Interviewer: The target is a DUF1653 domain-containing protein from Bacillales, possibly just one domain of it: MMYRHFKGGIYEFLQTAEHSETHEILVIYRNEDGKIYARPYEMFFGSVYVNGIEVPRFKKIEASVCE

The starting binder is a nanobody, numbered sequentially along its chain: QVKLQESGGGLVQPGGSLRLSCASSVPISKFSVMGWYRQAPGKQRELVAGITNTDYELYADSVKGRFTISRDDAKNTVFLQMNSLTTEDTAVYYCNANRTVDNRKSSYWGQGTQVTVSS

Structure prediction before any mutation:
């Protein structure tokens, strides 16, 4: 699944993982350069304010078929 | 103020089914994630199932294939369909909702509904 970060970057959602010490659920995701990140799943699916407007931190990109 | 109200708990025989509901006093589209936790006497509260605002579903290993989480935004309600219940599923089930904006997380809990599986 592909997502657009509110600053414009494109990321691939890979999986979830459980933090072994805190038991927090983490989203594991990858940028366009292949670097892998982890973040609490509530934050990944949360929002931010941009110019007074609440927008998704990561907005799902719907796949399209191009010919 | 956000309020979450669980319903649908009760007594059921092993192998039976129950459907839990969690009604929200505000639109559930406001929450980044909603889900169900459970706590049996003497045990820690554990995640059972979660659903995100993009309909991504998360399940504990112990319930995969037996439980299904769903949401109905028009009814402001999240459901947990519980099938093939065993005595190990006996617990108080809590609805949980999280709203995360910028670096702030708000977490809301229902008061819980008892599920008892016994022959």
């Amino acid at each position: 699944m592909m997502y657009r970060h509110f600053k414009g970057g494109i990321y691939e959602f890979l999986q979830t993982a459980e933090h072994s010490e805190t038991h927090e659920i983490l989203v594991i995701y990858r940028n366009e350069d292949g670097k892998i990140y982890a973040r609490p799943y509530e934050m990944f699916f949360g929002s931010v304010y941009v110019n007074g407007i609440e927008v998704p931190r990561f907005k799902k990109i719907e796949a399209s078929v191009c010919e | 103020q956000v309020k979450l109200q669980e319903s649908g708990g009760g007594l059921v025989q092993p192998g039976g089914s129950l459907r839990l509901s969690c009604a929200s006093s505000v639109p559930i589209s406001k929450f980044s994630v909603m889900g169900w936790y459970r706590q049996a006497p003497g045990k820690q509260r554990e995640l059972v199932a979660g659903i995100t605002n993009t309909d991504y579903e998360l399940y504990a290993d112990s319930v995969k294939g037996r439980f299904t989480i769903s949401r109905d935004d028009a009814k402001n309600t999240v459901f947990l369909q519980m099938n093939s219940l065993t005595t190990e599923d006996t617990a108080v089930y809590y609805c949980n909702a999280n709203r995360t904006v910028d670096n702030r997380k708000s977490s809301y809990w229902g008061q819980g509904t008892q599920v008892t599986v016994s022959s």

Where do they meet?

Designer: Around a target helix carrying Tyr41, Glu42, Met43 and Phe45, and the strand from Ser47 to Tyr49. The nanobody's CDR1 and CDR2 lie against the helix, while CDR3 also pairs with the strand. Every structure and change in binding here comes from computation, not from measurement.

Interviewer: The first candidate combines T52N in CDR2 with T100Y and V101Y in CDR3. Thr52 rests on target Phe45, Thr100 on target Glu42 and Met43, and Val101 on target Ser47 and Tyr49. What happens?

Designer: Computed binding goes down, and no reliable pose emerges. The tyrosines may be too bulky, but the mutations can't be judged separately. The start remains the running best.

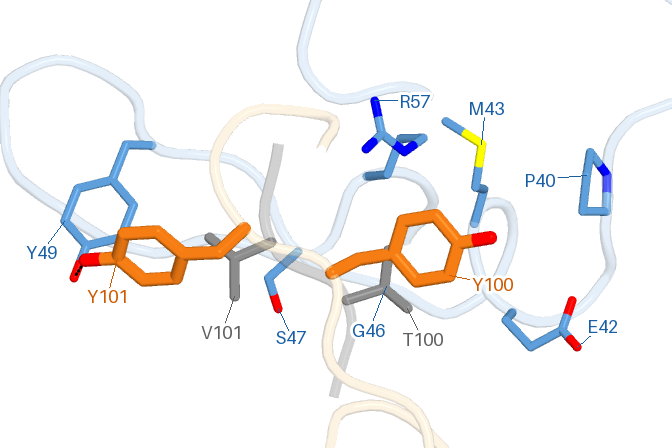
T100Y and V101Y near target Glu42, Met43, Ser47 and Tyr49, with old side chains gray, new ones orange and target residues blue. Dashes in these pictures mark polar contacts in a single prediction; the text follows the consensus of the predictions, so the two can differ.

Interviewer: What about T54N, in CDR2? Thr54 only grazes target Tyr3 and Phe45.

Designer: Predicted affinity is about the same. Asn54 settles against Phe45, apparently adding little, and is not kept.

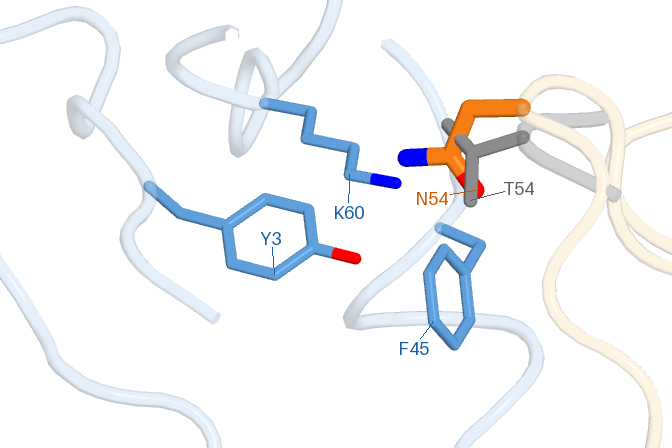
T54N with target Tyr3, Phe45 and Lys60.

Interviewer: And T100V? Besides touching the helix, Thr100 hydrogen-bonds to target Ser47, backbone to backbone.

Designer: Computed binding holds level, so the start stays. Valine, similar in shape, preserves those contacts and adds target Gly46. The threonine hydroxyl seems dispensable.

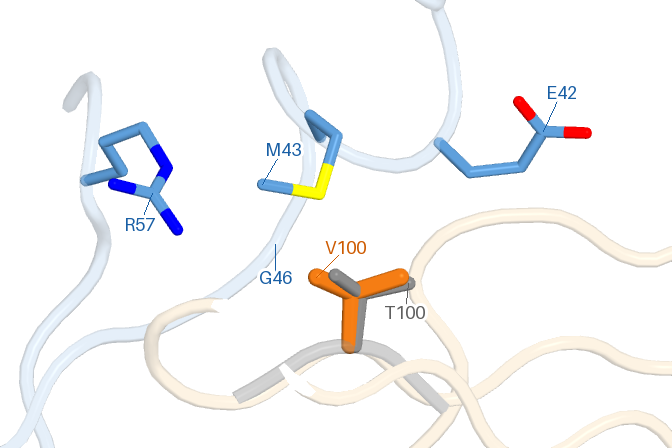
T100V with target Glu42, Met43 and Gly46.

Interviewer: L58E puts a charge where CDR2's Leu58 leans on target Tyr41. How does it fare?

Designer: It makes no real predicted difference and is set aside. Glu58 gives up Tyr41 for a hydrogen bond to target Thr16, perhaps an even trade.

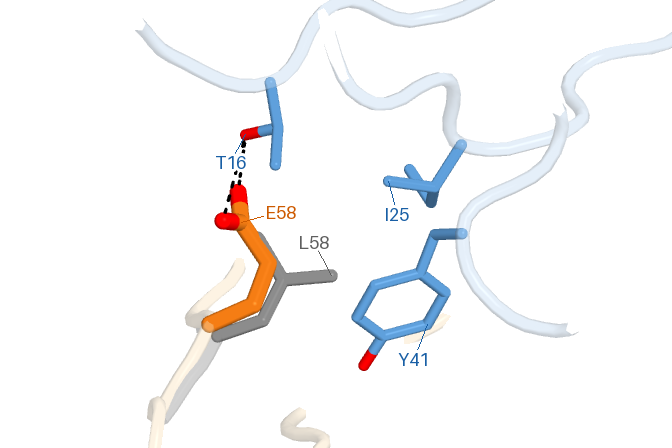
L58E with target Thr16, Ile25 and Tyr41.

Interviewer: Take T54Q, E57P and L58I together. Thr54 is marginal, Glu57 has no lasting target contact, and Leu58 meets target Tyr41.

Designer: The modelled interface improves, and all three enter the running best. Gln54 lies against target Phe45 and hydrogen-bonds to the backbone of target Phe58 and Lys60. Ile58 retains Tyr41, while Pro57 makes no steady contact. Glutamine's extra reach over asparagine is a plausible explanation, though its contribution isn't isolated.

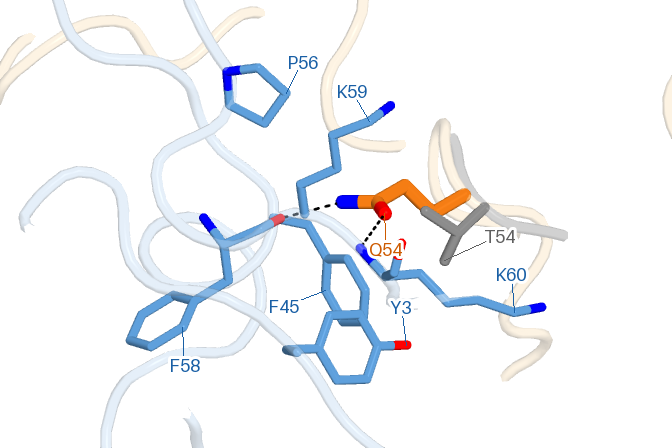
T54Q with target Phe45, Phe58 and Lys60.

Interviewer: Next come Y56R in CDR2, and N98L and D102Q in CDR3. Tyr56 touches target Phe13, Thr16 and Phe45. Asn98 hydrogen-bonds to target Glu42, and Asp102 to target Ser47, Tyr49 and Arg57.

Designer: That is a poorer predicted binder, and it is dropped. Arg56 still meets both phenylalanines, but Leu98 cannot form the side-chain bond to Glu42. Gln102 touches target Val48 and loses the bond to Tyr49's backbone. Either missing bond could matter.

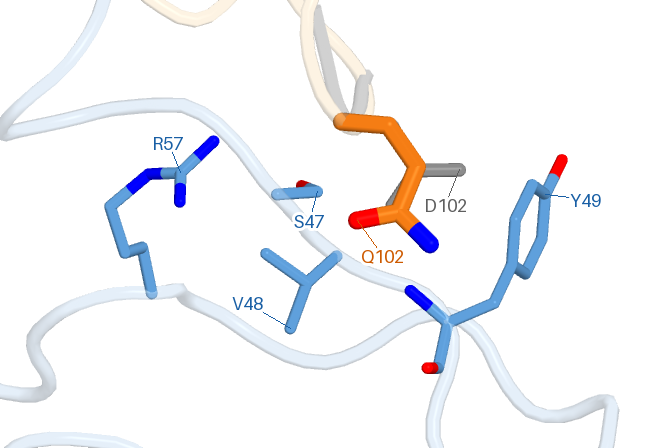
D102Q with target Ser47, Val48, Tyr49 and Arg57.

Interviewer: Now S32N, in CDR1, is paired with T100V. Ser32 only brushes target Glu42, Phe45 and Gly46, and Thr100 has its helix and strand contacts.

Designer: The pair is expected to enhance affinity, and both join the running best. Asn32 hydrogen-bonds to target Ser47 and the Phe45 backbone, and sits against Gly46, which Val100 also reaches. Since T100V alone was neutral on the starting design, the new amide is the likelier contributor.

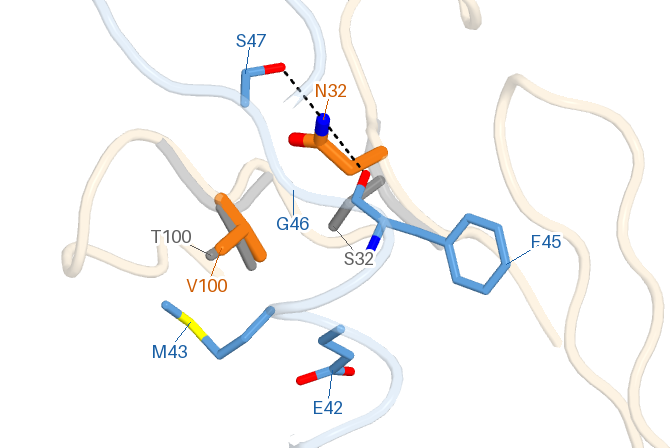
S32N and T100V with target Glu42, Met43, Phe45, Gly46 and Ser47.

Interviewer: What of G50I, I58P and R99E? In CDR2, Gly50 scarcely meets target Tyr41, while Ile58 covers it and target Ile25. CDR3's Arg99 forms a salt bridge with target Glu54.

Designer: Computed binding falls steeply, so none is kept. Ile50 reaches Tyr41, but Pro58 and Glu99 both lose steady contact. Reversing the charge probably turns attraction into repulsion, and proline may distort the nanobody's strand.

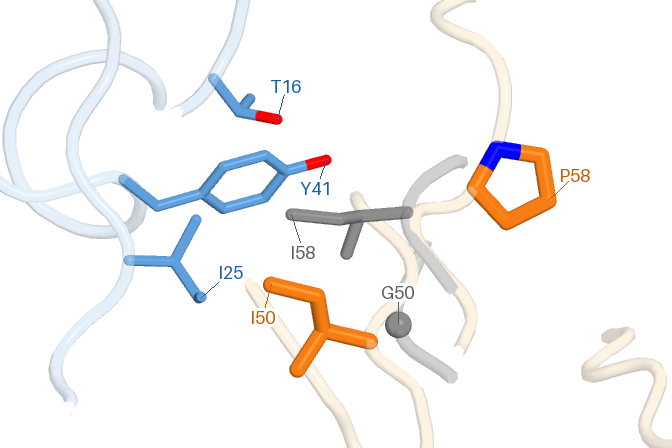
G50I and I58P with target Thr16, Ile25 and Tyr41.

Interviewer: Consider Q54D with D102Y. Gln54 bonds to the target backbone at Phe58 and Lys60, and Asp102 to target Ser47, Tyr49 and Arg57.

Designer: The modelled interface deteriorates badly, and the running best stands. Asp54 bonds to target Tyr3 instead, likely because it is shorter and lacks an amide donor. Tyr102 touches target Val48 but loses the Tyr49 bond. Both positions surrender bonds to the target's backbone, so either could be responsible.

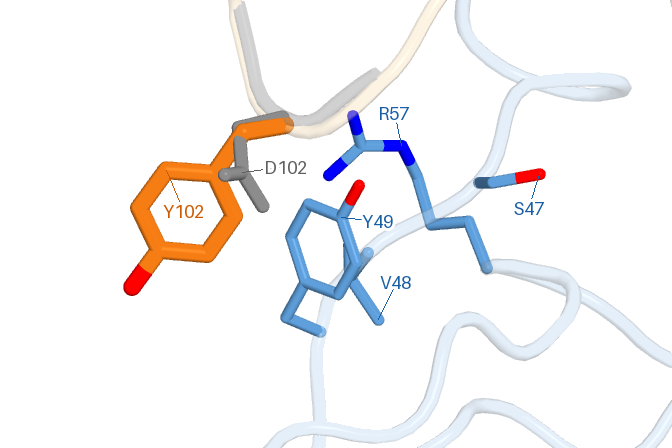
D102Y with target Ser47, Val48, Tyr49 and Arg57.

Interviewer: G50R puts a long, positive side chain on a position that hardly touches target Tyr41. Does it matter?

Designer: Computed binding barely moves, and glycine stays. Arg50 lies against Tyr41 and forms a salt bridge with target Glu42, so the new contacts don't explain the flat result.

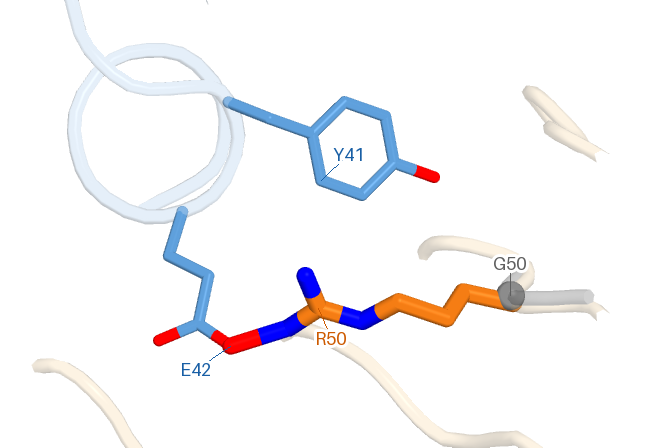
G50R with target Tyr41 and Glu42.

Interviewer: How about N32Q, Q54F and I58Q? Asn32 engages the target from Phe45 to Ser47, Gln54 holds its backbone at Phe58 and Lys60, and Ile58 meets its Ile25 and Tyr41.

Designer: This candidate is a far poorer predicted binder, with no trustworthy pose, and is discarded. Phenylalanine cannot make glutamine's side-chain hydrogen bonds, and Gln32 may overreach, but those are guesses.

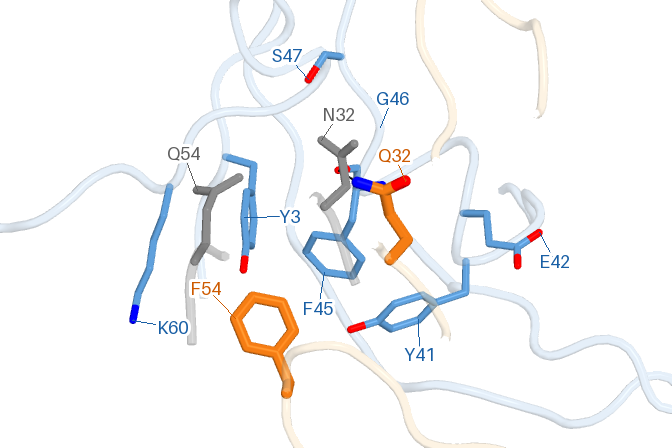
N32Q and Q54F with target Tyr3, Phe45, Gly46, Ser47 and Lys60.

Interviewer: N32D, alone, swaps an amide for an acid. Asn32 bonds to target Ser47 and the Phe45 backbone.

Designer: It is expected to reduce affinity sharply, and the pose becomes uncertain. Asparagine stays. Aspartate has nearly the same shape but cannot donate a hydrogen bond to a backbone carbonyl, and its charge may be unwelcome near the target's glutamates.

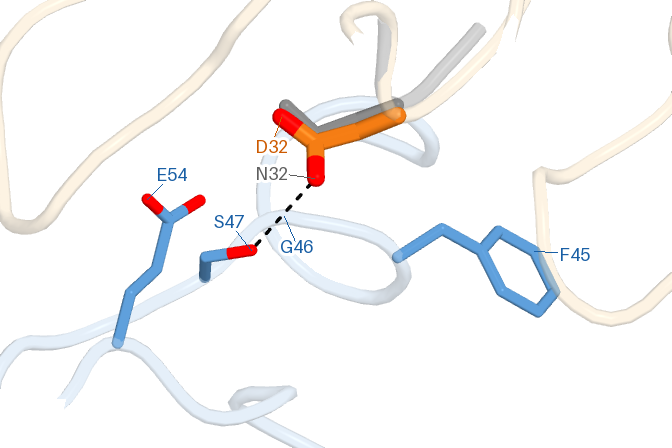
N32D with target Phe45, Gly46, Ser47 and Glu54.

Interviewer: V33I, I51F and D102E each enlarge a side chain. CDR1's Val33 contacts target Tyr41 and Glu42, CDR2's Ile51 skims Tyr41, and Asp102 bonds along the target's strand and to its Arg57.

Designer: Computed binding goes down, so these are left behind. Ile33 adds target Phe45, Phe51 stays marginal, and Glu102 keeps aspartate's bonds. Elsewhere, nanobody Lys105 loses a salt bridge with Glu42, and contacts from nanobody Tyr56 and Ile58 slip. The added bulk may shift the fit.

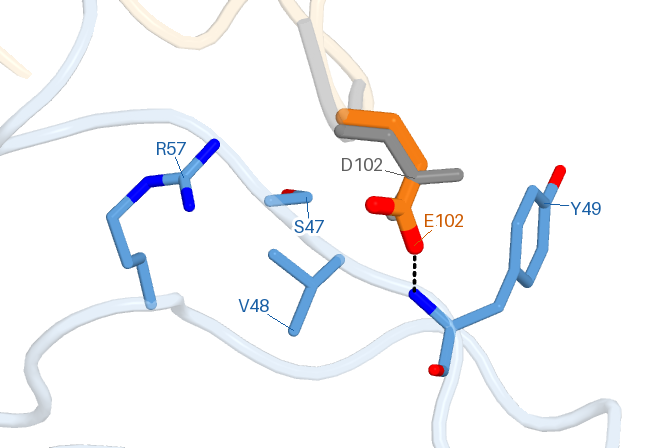
D102E with target Ser47, Val48, Tyr49 and Arg57.

Interviewer: T52S removes a methyl group from Thr52, which now sits against target Tyr41 and Phe45. What follows?

Designer: A better predicted binder, which becomes the running best. Ser52 keeps Phe45 and hydrogen-bonds to Tyr41 through its own backbone, while nanobody Gln54 regains contact with Phe45. The smaller side chain probably lets CDR2 settle closer.

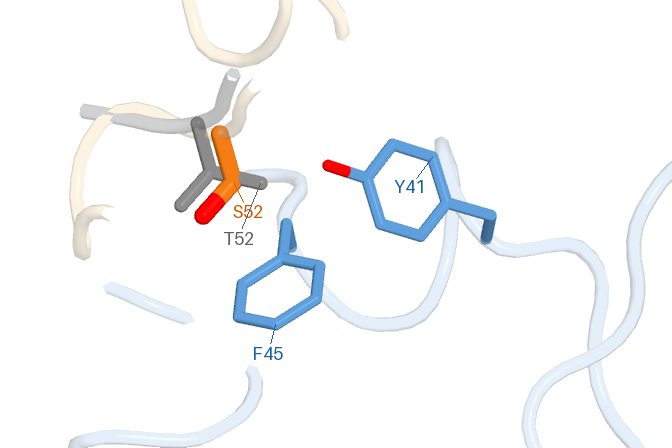
T52S with target Tyr41 and Phe45.

Interviewer: And Q54Y, Y56M and N103I? Gln54 has target Phe45 and its backbone bonds. Tyr56 touches target Phe13 and Phe45, with a backbone bond to target Tyr41. CDR3's Asn103 grazes target Met43 and Arg57.

Designer: The modelled interface deteriorates greatly, and nothing carries forward. Met56 preserves tyrosine's contacts, and Ile103 remains peripheral. Tyr54 spreads over target Tyr3, Phe45, Lys59 and Lys60 without glutamine's hydrogen bonds, and nanobody Asn32 loses its bond to target Ser47. The added packing seems not to compensate.

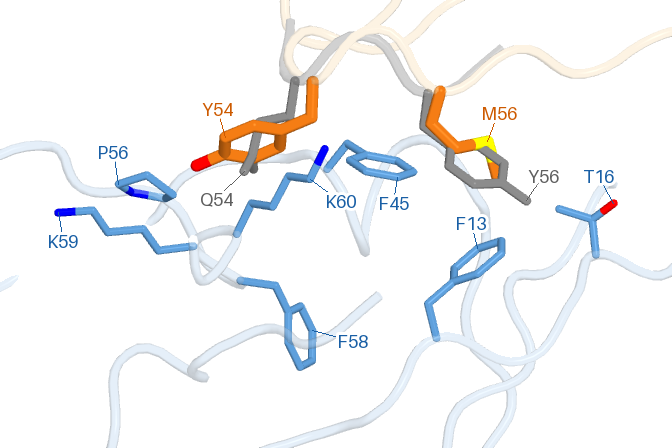
Q54Y and Y56M with target Phe13, Phe45, Lys59 and Lys60.

Interviewer: I51F, Q54L and Y56V all fall in CDR2. Ile51 is barely involved, whereas Gln54 and Tyr56 both meet target Phe45 and make hydrogen bonds.

Designer: Together they are expected to reduce affinity substantially, so the running best is unchanged. Phe51 hardly touches the target, Leu54 and Val56 lose steady contact, and nanobody Ser52 no longer bonds to target Tyr41. CDR2 appears to loosen, perhaps because leucine lacks the amide and valine the reach.

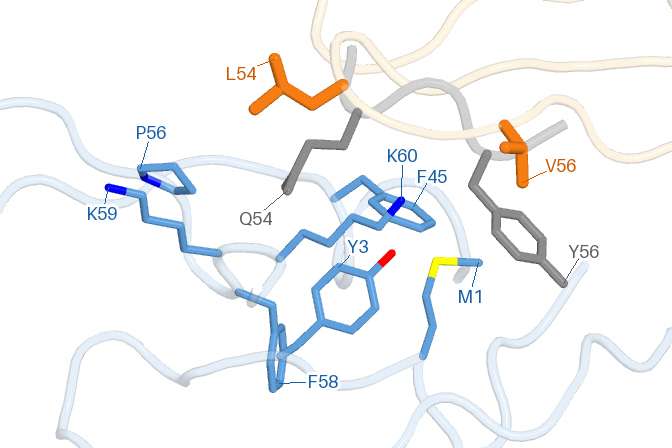
Q54L and Y56V with target Tyr3, Phe45, Phe58 and Lys60.

Interviewer: What about Q54Y, P57M and N98K? Gln54 has the same partners, while Pro57 only brushes target Tyr41, and Asn98 target Glu42.

Designer: Computed binding drops heavily, with no dependable pose, and the candidate is rejected. Losing the Gln54 amide would fit the earlier pattern, but the other mutations may contribute.

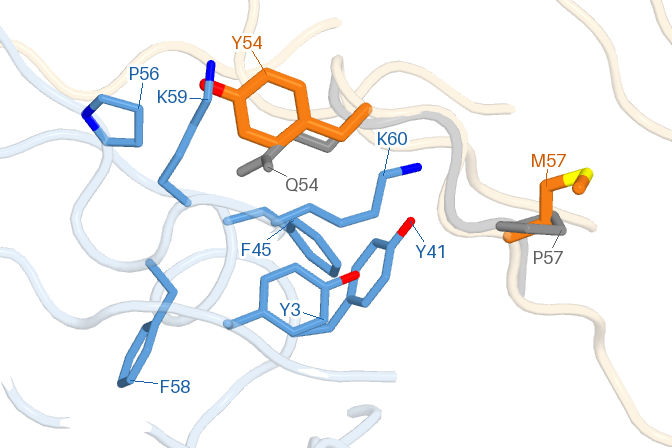
Q54Y and P57M, laid onto the earlier design's pose, with target Tyr41, Phe45, Phe58 and Lys60.

Interviewer: Which design comes out best overall?

Designer: The one carrying S32N, T52S, T54Q, E57P, L58I and T100V. It is a far better predicted binder than the start, with a confidently modelled interface.

Its sequence is: QVKLQESGGGLVQPGGSLRLSCASSVPISKFNVMGWYRQAPGKQRELVAGISNQDYPIYADSVKGRFTISRDDAKNTVFLQMNSLTTEDTAVYYCNANRVVDNRKSSYWGQGTQVTVSS

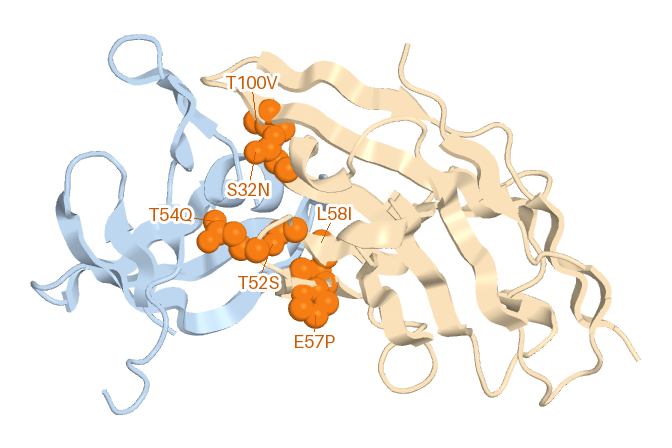
The final complex, with the target pale blue, the binder pale orange and side chains that differ from the start as orange spheres.

Interviewer: So what does this target want from a binder?

Designer: The predictions favor well-placed hydrogen bonds around a closely fitted helix. On the nanobody, that means Asn32 bonding to target Phe45 and Ser47, Gln54 reaching the target backbone at Phe58 and Lys60, and a small serine at 52. Val33, Tyr56 and Ile58 supply hydrophobic contact across the target's Tyr41, Phe45, Phe13 and Ile25.

In CDR3, they favor compact residues at 100 and 101, with Val100 and Asp102 pairing with the target's Ser47 backbone and Asp102 also bonding to its Tyr49. Positive Arg99 and Lys105 face target Glu54 and Glu42.

The clearest thing to avoid is aspartate at nanobody position 32. With less certainty, since these mutations came in groups, the predictions also disfavor acidic, aromatic or greasy replacements for Gln54, replacing Tyr56 or Asp102, proline at 58, an acid at 99, and bulky rings at 100 and 101.